Student: The target is 3-hydroxyacyl-[acyl-carrier-protein] dehydratase FabZ from Cereibacter sphaeroides.

Target sequence: MTEAAEATLSADIQLIQRIIPHRYPFLLVDRVRDIVPNQSAVGIKCVTMNEPQFTGHFPGLPIFPGVQIIEAMAQTAAVLVGVSLDLADKGAKVYFMGIDGAKFRRKVVPGDVLEMTVTVKRGGGKVWKFEGRASVDGELAAEAEFAAMLDIPKG

Starting minibinder: GDKAYFRYEIAFRLVLELIWLALGGDEDGEFSLYNLSFTDKSIEFKVKLKSDDKEETVKIKFEFN

A model of the two together, with the target as the first chain:
Amino acid sequence: MTEAAEATLSADIQLIQRIIPHRYPFLLVDRVRDIVPNQSAVGIKCVTMNEPQFTGHFPGLPIFPGVQIIEAMAQTAAVLVGVSLDLADKGAKVYFMGIDGAKFRRKVVPGDVLEMTVTVKRGGGKVWKFEGRASVDGELAAEAEFAAMLDIPKG
Amino acid sequence: GDKAYFRYEIAFRLVLELIWLALGGDEDGEFSLYNLSFTDKSIEFKVKLKSDDKEETVKIKFEFN
Repeated sequence: MTEAAEATLSADIQLIQRIIPHRYPFLLVDRVRDIVPNQSAVGIKCVTMNEPQFTGHFPGLPIFPGVQIIEAMAQTAAVLVGVSLDLADKGAKVYFMGIDGAKFRRKVVPGDVLEMTVTVKRGGGKVWKFEGRASVDGELAAEAEFAAMLDIPKG
Repeated sequence: GDKAYFRYEIAFRLVLELIWLALGGDEDGEFSLYNLSFTDKSIEFKVKLKSDDKEETVKIKFEFN
């Protein structure tokens, strides 16, 4: 299979870092695949034992905090917007304004690969709304709707 | 500017961590965060928490003088 025959839009960690300002230990998305501009994308987070939150959450029982799943979906959505609007290196800022119906369905642990599908519910302006669903091996782990405001610096 | 955005990111992360603590790490819980307002003088938001047929709404406001 060649890349020319099956090209899809994606963002690797280098492009992600040019779009969003988050860095270790706050950067929670490793790559984004299957980007359909202004519509949807799938973020990938490999959960590993060496992450700093596992020192305290919980001793002897490492569980990836559910709110970090929500944050990871938000970062995935920011990358989707950034690719859709060609915002790499533009200093664009995304302010999350609300989270609606955040629910957790299973534990996420070291060794899991989170697949985070984010879908645009409303966009095209400064305020965007998303639906996010995070799965491990096809099993739903978390879901939420969330809203964000886009701020692009002049110059 | 950039300092305000960095302060916002830290505050938002702290808000999420406080919500997780309030849920007690309960993976069966549900929350909504809304009416988030962040200004030079304040951070204000409401959180609706739902767990085991219980539902609570909490308004949180921090004011800076």

Tutor: All structures and effects on binding here are computed, not measured.

Student: What happens with the binder mutations Glu27 to Gln and Phe31 to Ala?

Tutor: Glu27, in a loop, rests against target Lys107 and hydrogen-bonds to its backbone. Phe31, on the first strand, contacts target Val67, Ile99, Ala102 and Phe104. The predicted effect is negative, so the start remains the working design. The mutant cannot be placed reliably on the target. Losing the ring's hydrophobic packing is a plausible cause, though either mutation could contribute.

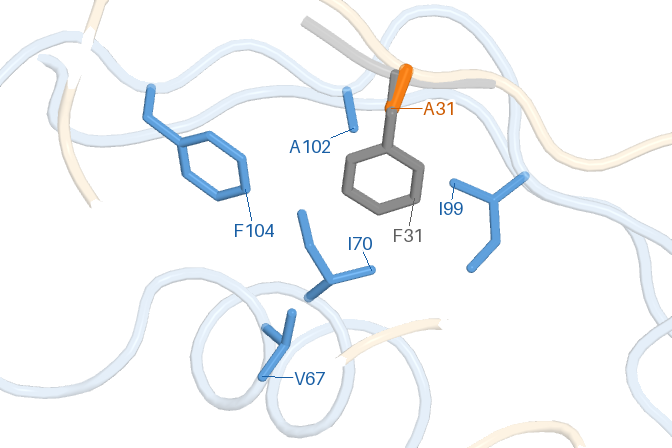
Binder Phe31 to Ala, with the old side chain gray, the new one orange, and target residues including Val67, Ile99 and Phe104 blue. Dashes in these pictures mark polar contacts in a single prediction; the discussion ignores those that don't recur across predictions.

Student: And Glu9 to Asn with Trp20 to Thr?

Tutor: Both lie on the binder's first helix. Glu9 hydrogen-bonds to target His22, near the like charge of target Glu71. Trp20 hydrogen-bonds to target His57 and lies against Pro65, Gly66, Val67 and Phe104. The pair is predicted to be neutral and is not kept. Its binding position is uncertain, so this hardly shows that Trp20 is dispensable.

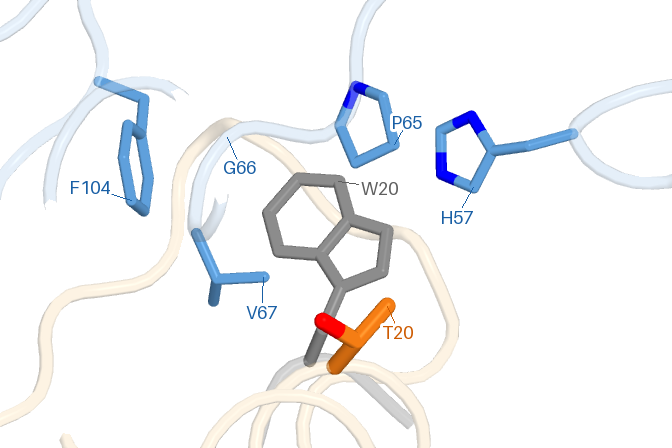
Binder Trp20 to Thr, with target His57, Pro65, Val67 and Phe104.

Student: What about Ile10 to Arg and Glu17 to Ile?

Tutor: On the same helix, Ile10 grazes target Phe26, and Glu17 brushes target Val67 and Gln68. The mutant comes out level in the prediction and is set aside. Neither new side chain holds a lasting contact, suggesting that both positions are peripheral.

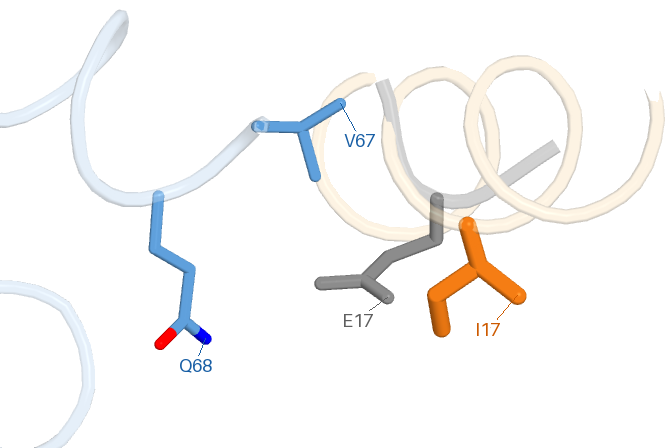
Binder Glu17 to Ile, with target Val67 and Gln68.

Student: How does Asn35 to Leu fare?

Tutor: Asn35, on the first strand, has no consistent target contact. The predicted effect is strongly positive, making this mutant the working design. Leu35 nestles against target Met97, and their backbones hydrogen-bond. Binder Tyr34 gains a hydrogen bond to target Asp100 and binder Phe12 reaches target Ile99, although binder Tyr5 loses its bond to the target's Val94 backbone. Leucine probably suits the nonpolar methionine better than a polar amide does, helping the strands pair.

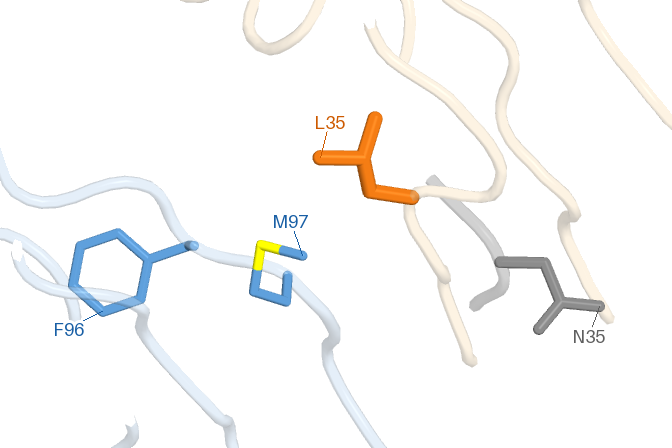
Binder Asn35 to Leu beside target Phe96 and Met97, with the old binder overlaid on the new pose.

Student: What do Glu9 to Leu and Glu27 to Tyr do?

Tutor: Glu9 still bonds to target His22 near Glu71, while Glu27 now lacks a stable partner. This mutant outperforms the working design in silico and replaces it. Leu9 sits against target Pro21 and His22. Tyr27 contacts target Ile63, Phe104, Arg106 and Lys107, and hydrogen-bonds to the Phe64 backbone. Binder Tyr5 also regains its bond. Relieving charge repulsion and adding aromatic packing could both help, but their shares cannot be separated.

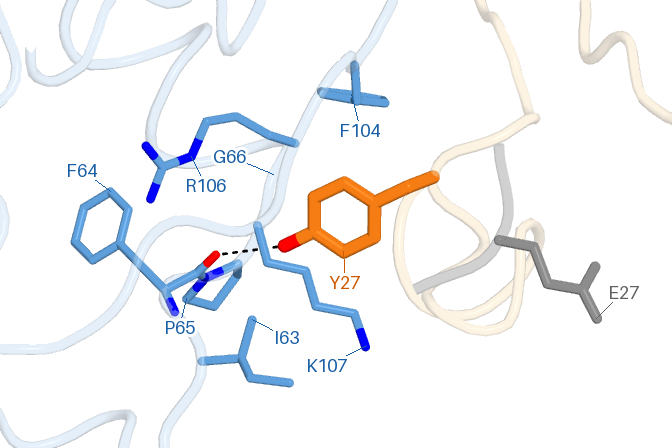
Binder Glu27 to Tyr, with target Ile63, Phe64, Phe104, Arg106 and Lys107.

Student: And Ser32 to Asn?

Tutor: Ser32, on the first strand, hydrogen-bonds to the backbone of target Gly101. The mutation is predicted to be neutral and is not adopted. Asn32 makes the same bond, so either small polar side chain seems to serve.

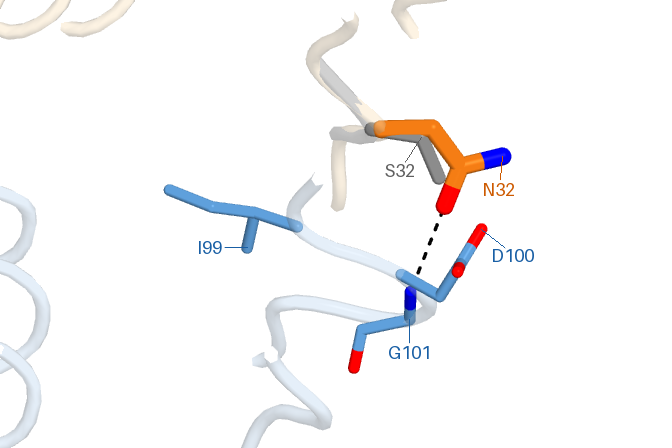
Binder Ser32 to Asn, with target Ile99, Asp100 and Gly101.

Student: What if Ala4 to Leu accompanies Ser32 to Asn?

Tutor: Ala4, early in the first helix, has no regular target contact, and Ser32 has that Gly101 bond. The mutant comes out slightly ahead in the prediction, and both mutations are carried forward. Asn32 keeps the bond, and Leu4 does not engage the target. Since Asn32 alone is neutral, the gain presumably involves Leu4, but the contacts do not explain it.

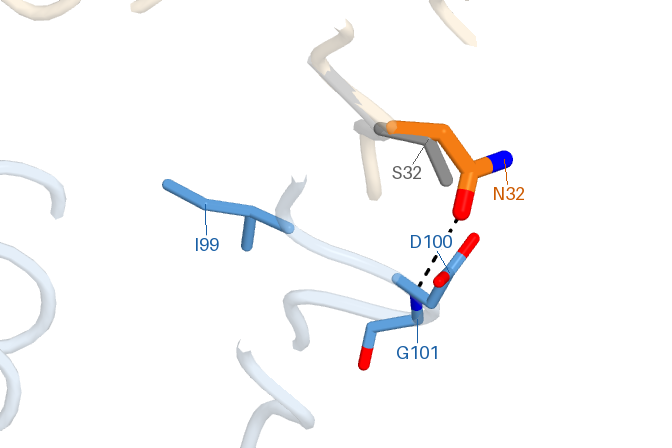
Binder Ser32 to Asn in the double mutant, with target Ile99, Asp100 and Gly101.

Student: How about Gly1 to Glu with Leu9 to Trp?

Tutor: Gly1, at the binder's tip, skims target Lys93, and Leu9 contacts target Pro21 and His22. The pair is computed to be slightly unfavorable and is dropped. Glu1 still only skims, while Trp9 keeps both contacts and adds target Phe96. Binder Phe6 loses its packing against target Pro21, as does binder Tyr34 against target Asp100. The bulky indole may nudge the binder aside, though Glu1 could also matter.

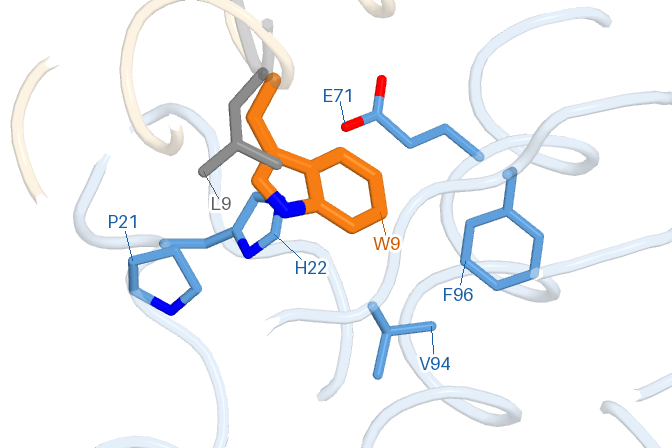
Binder Leu9 to Trp, with target Pro21, His22, Glu71 and Phe96.

Student: What comes of Asp2 to Glu and Lys54 to Ile?

Tutor: Asp2, starting the first helix, now only just reaches target Lys93. Lys54, on the third strand, has no persistent contact. The predicted effect is negligible, so the working design stands. Glu2 keeps the same charge and marginal contact, and Ile54 remains uninvolved, which may explain the tie.

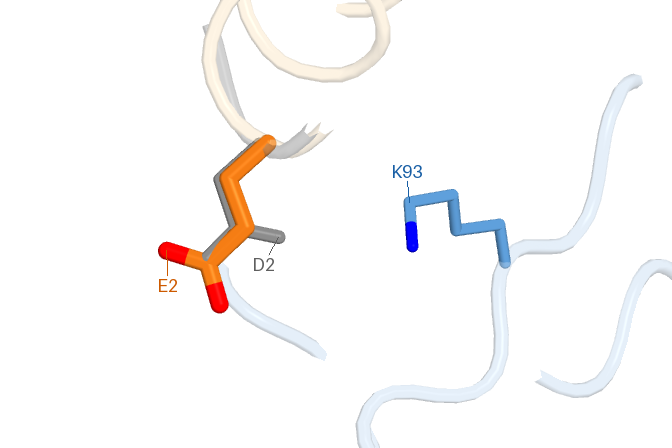
Binder Asp2 to Glu, with target Lys93.

Student: And Phe6 to Tyr with Phe31 to Leu?

Tutor: Phe6, on the first helix, touches target Pro21. Phe31 now lies among target Ile70, Ile99, Ala102 and Phe104. The mutant matches the working design in silico and is not retained. Tyr6 still touches Pro21. Leu31 keeps the backbone hydrogen bond to target Ala102 but loses the ring's packing. A new salt bridge between binder Asp26 and target Lys107 might compensate.

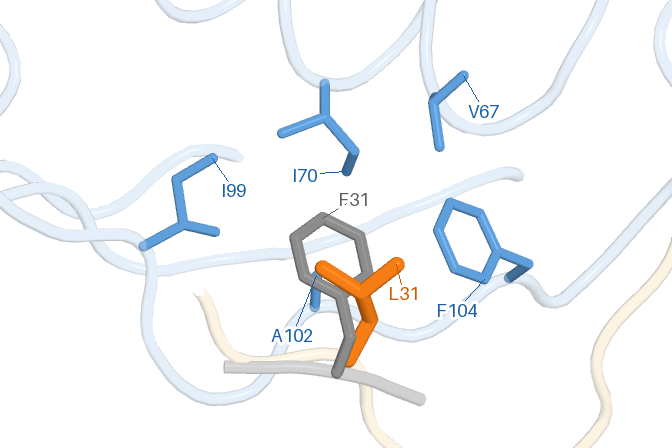
Binder Phe31 to Leu, with target Ile70, Ile99, Ala102 and Phe104.

Student: What does Arg13 to His do?

Tutor: Arg13, midway along the first helix, leans on target Phe26 and Gln68. The mutation is predicted to be neutral, so arginine stays. His13 keeps the Phe26 contact and hydrogen-bonds to target Glu71, while binder Phe12 loses its contact with that glutamate. It looks like an even trade.

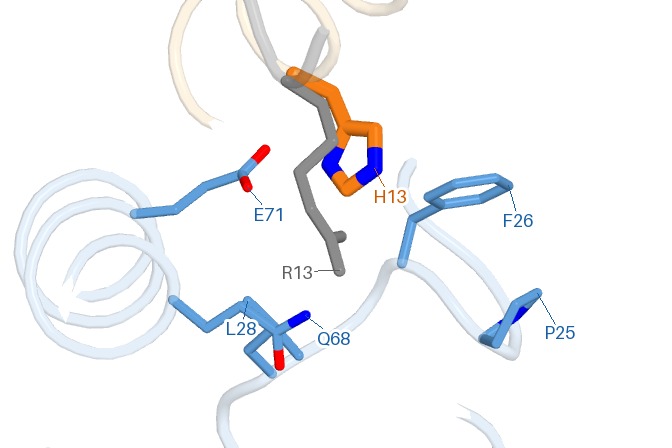
Binder Arg13 to His, with target Phe26, Gln68 and Glu71.

Student: How do Glu17 to Ile and Asp53 to Lys fare?

Tutor: Glu17 now hydrogen-bonds to target Gln68, while Asp53, in a loop, has no settled contact. The prediction puts this mutant level, and neither mutation is kept. Ile17 merely grazes target Val67, and Lys53 finds no partner. The lost bond seems to count for little, perhaps because water can replace it.

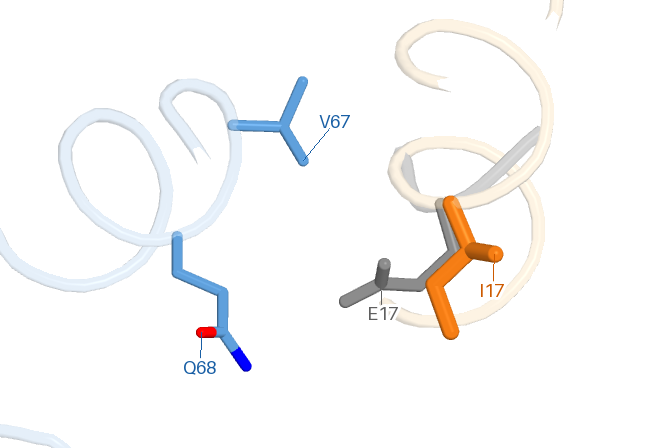
Binder Glu17 to Ile, beside target Val67 and Gln68.

Student: What about Trp20 to Val with Phe31 to Val?

Tutor: Trp20 bonds to target His57 and covers Pro65, Gly66, Val67 and Phe104. Phe31 also meets target Phe104, along with Ile70, Ile99 and Ala102. The pair is predicted to be strongly deleterious and is discarded. Val20 loses the His57 hydrogen bond and the Gly66 and Phe104 contacts, and Val31 retains only its backbone bond. Binder Tyr27 also loses its bond to target Phe64. Shrinking both rings together probably leaves this patch underfilled, though neither mutation can be blamed alone.

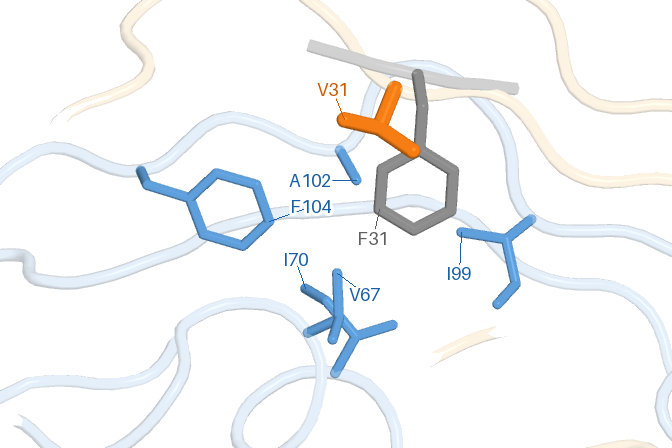
Binder Phe31 to Val, with target Ile70, Ile99, Ala102 and Phe104.

Student: And Asp2 to Glu with Tyr8 to Phe?

Tutor: Asp2 brushes target Lys93. Tyr8, on the first helix, rests on target Tyr95 and hydrogen-bonds to the Phe96 backbone. The computed effect is neutral, leaving the working design unchanged. Glu2 stays marginal, while Phe8 loses the bond but contacts both target residues, suggesting that the ring matters more than its hydroxyl.

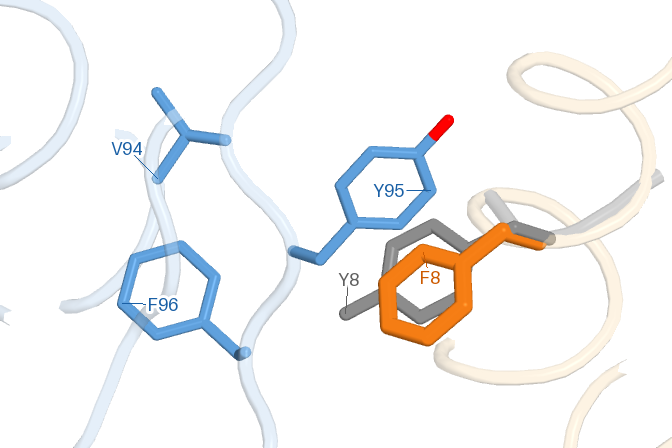
Binder Tyr8 to Phe, with target Val94, Tyr95 and Phe96.

Student: Which design is best overall?

Tutor: The one carrying Ala4 to Leu, Glu9 to Leu, Glu27 to Tyr, Ser32 to Asn and Asn35 to Leu. It comes out far ahead of the start in the prediction, with a confidently modelled interface.

Final sequence: GDKLYFRYLIAFRLVLELIWLALGGDYDGEFNLYLLSFTDKSIEFKVKLKSDDKEETVKIKFEFN

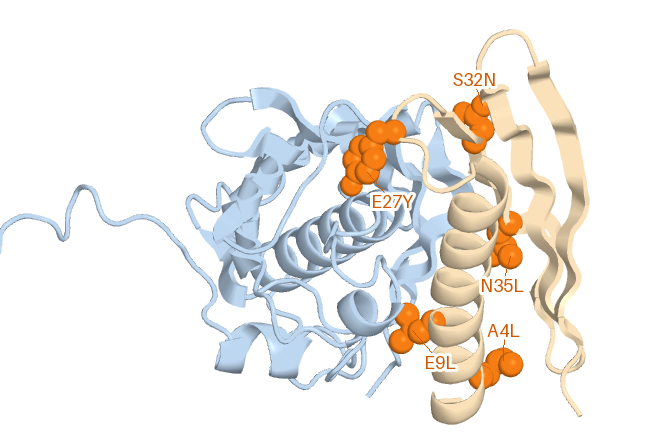
The final complex, with the target pale blue, the binder pale orange, and side chains that differ from the start as orange spheres.

Student: So what does this target want from a binder?

Tutor: The predictions favor a strand whose residues 31, 33 and 35 pair with the backbone of target Ala102, Ile99 and Met97. The clearest gain is nonpolar leucine at 35, against Met97. Alongside, a helix presents aromatic residues 5, 8 and 12 to the target's Lys93 to Ile99 stretch. Leucine at 9, near target Pro21 and His22, and tyrosine at 27, near target Phe104 and Lys107, are favored as a pair over glutamates.

They also favor keeping bulk around target Phe104, with tryptophan at binder position 20 and phenylalanine or perhaps leucine at 31. Binder positions 2, 13, 17 and 32 appear tolerant of the mutations tried. Above all, the predictions argue against shrinking 20 and 31 together and, more tentatively, against alanine at 31 or tryptophan at 9.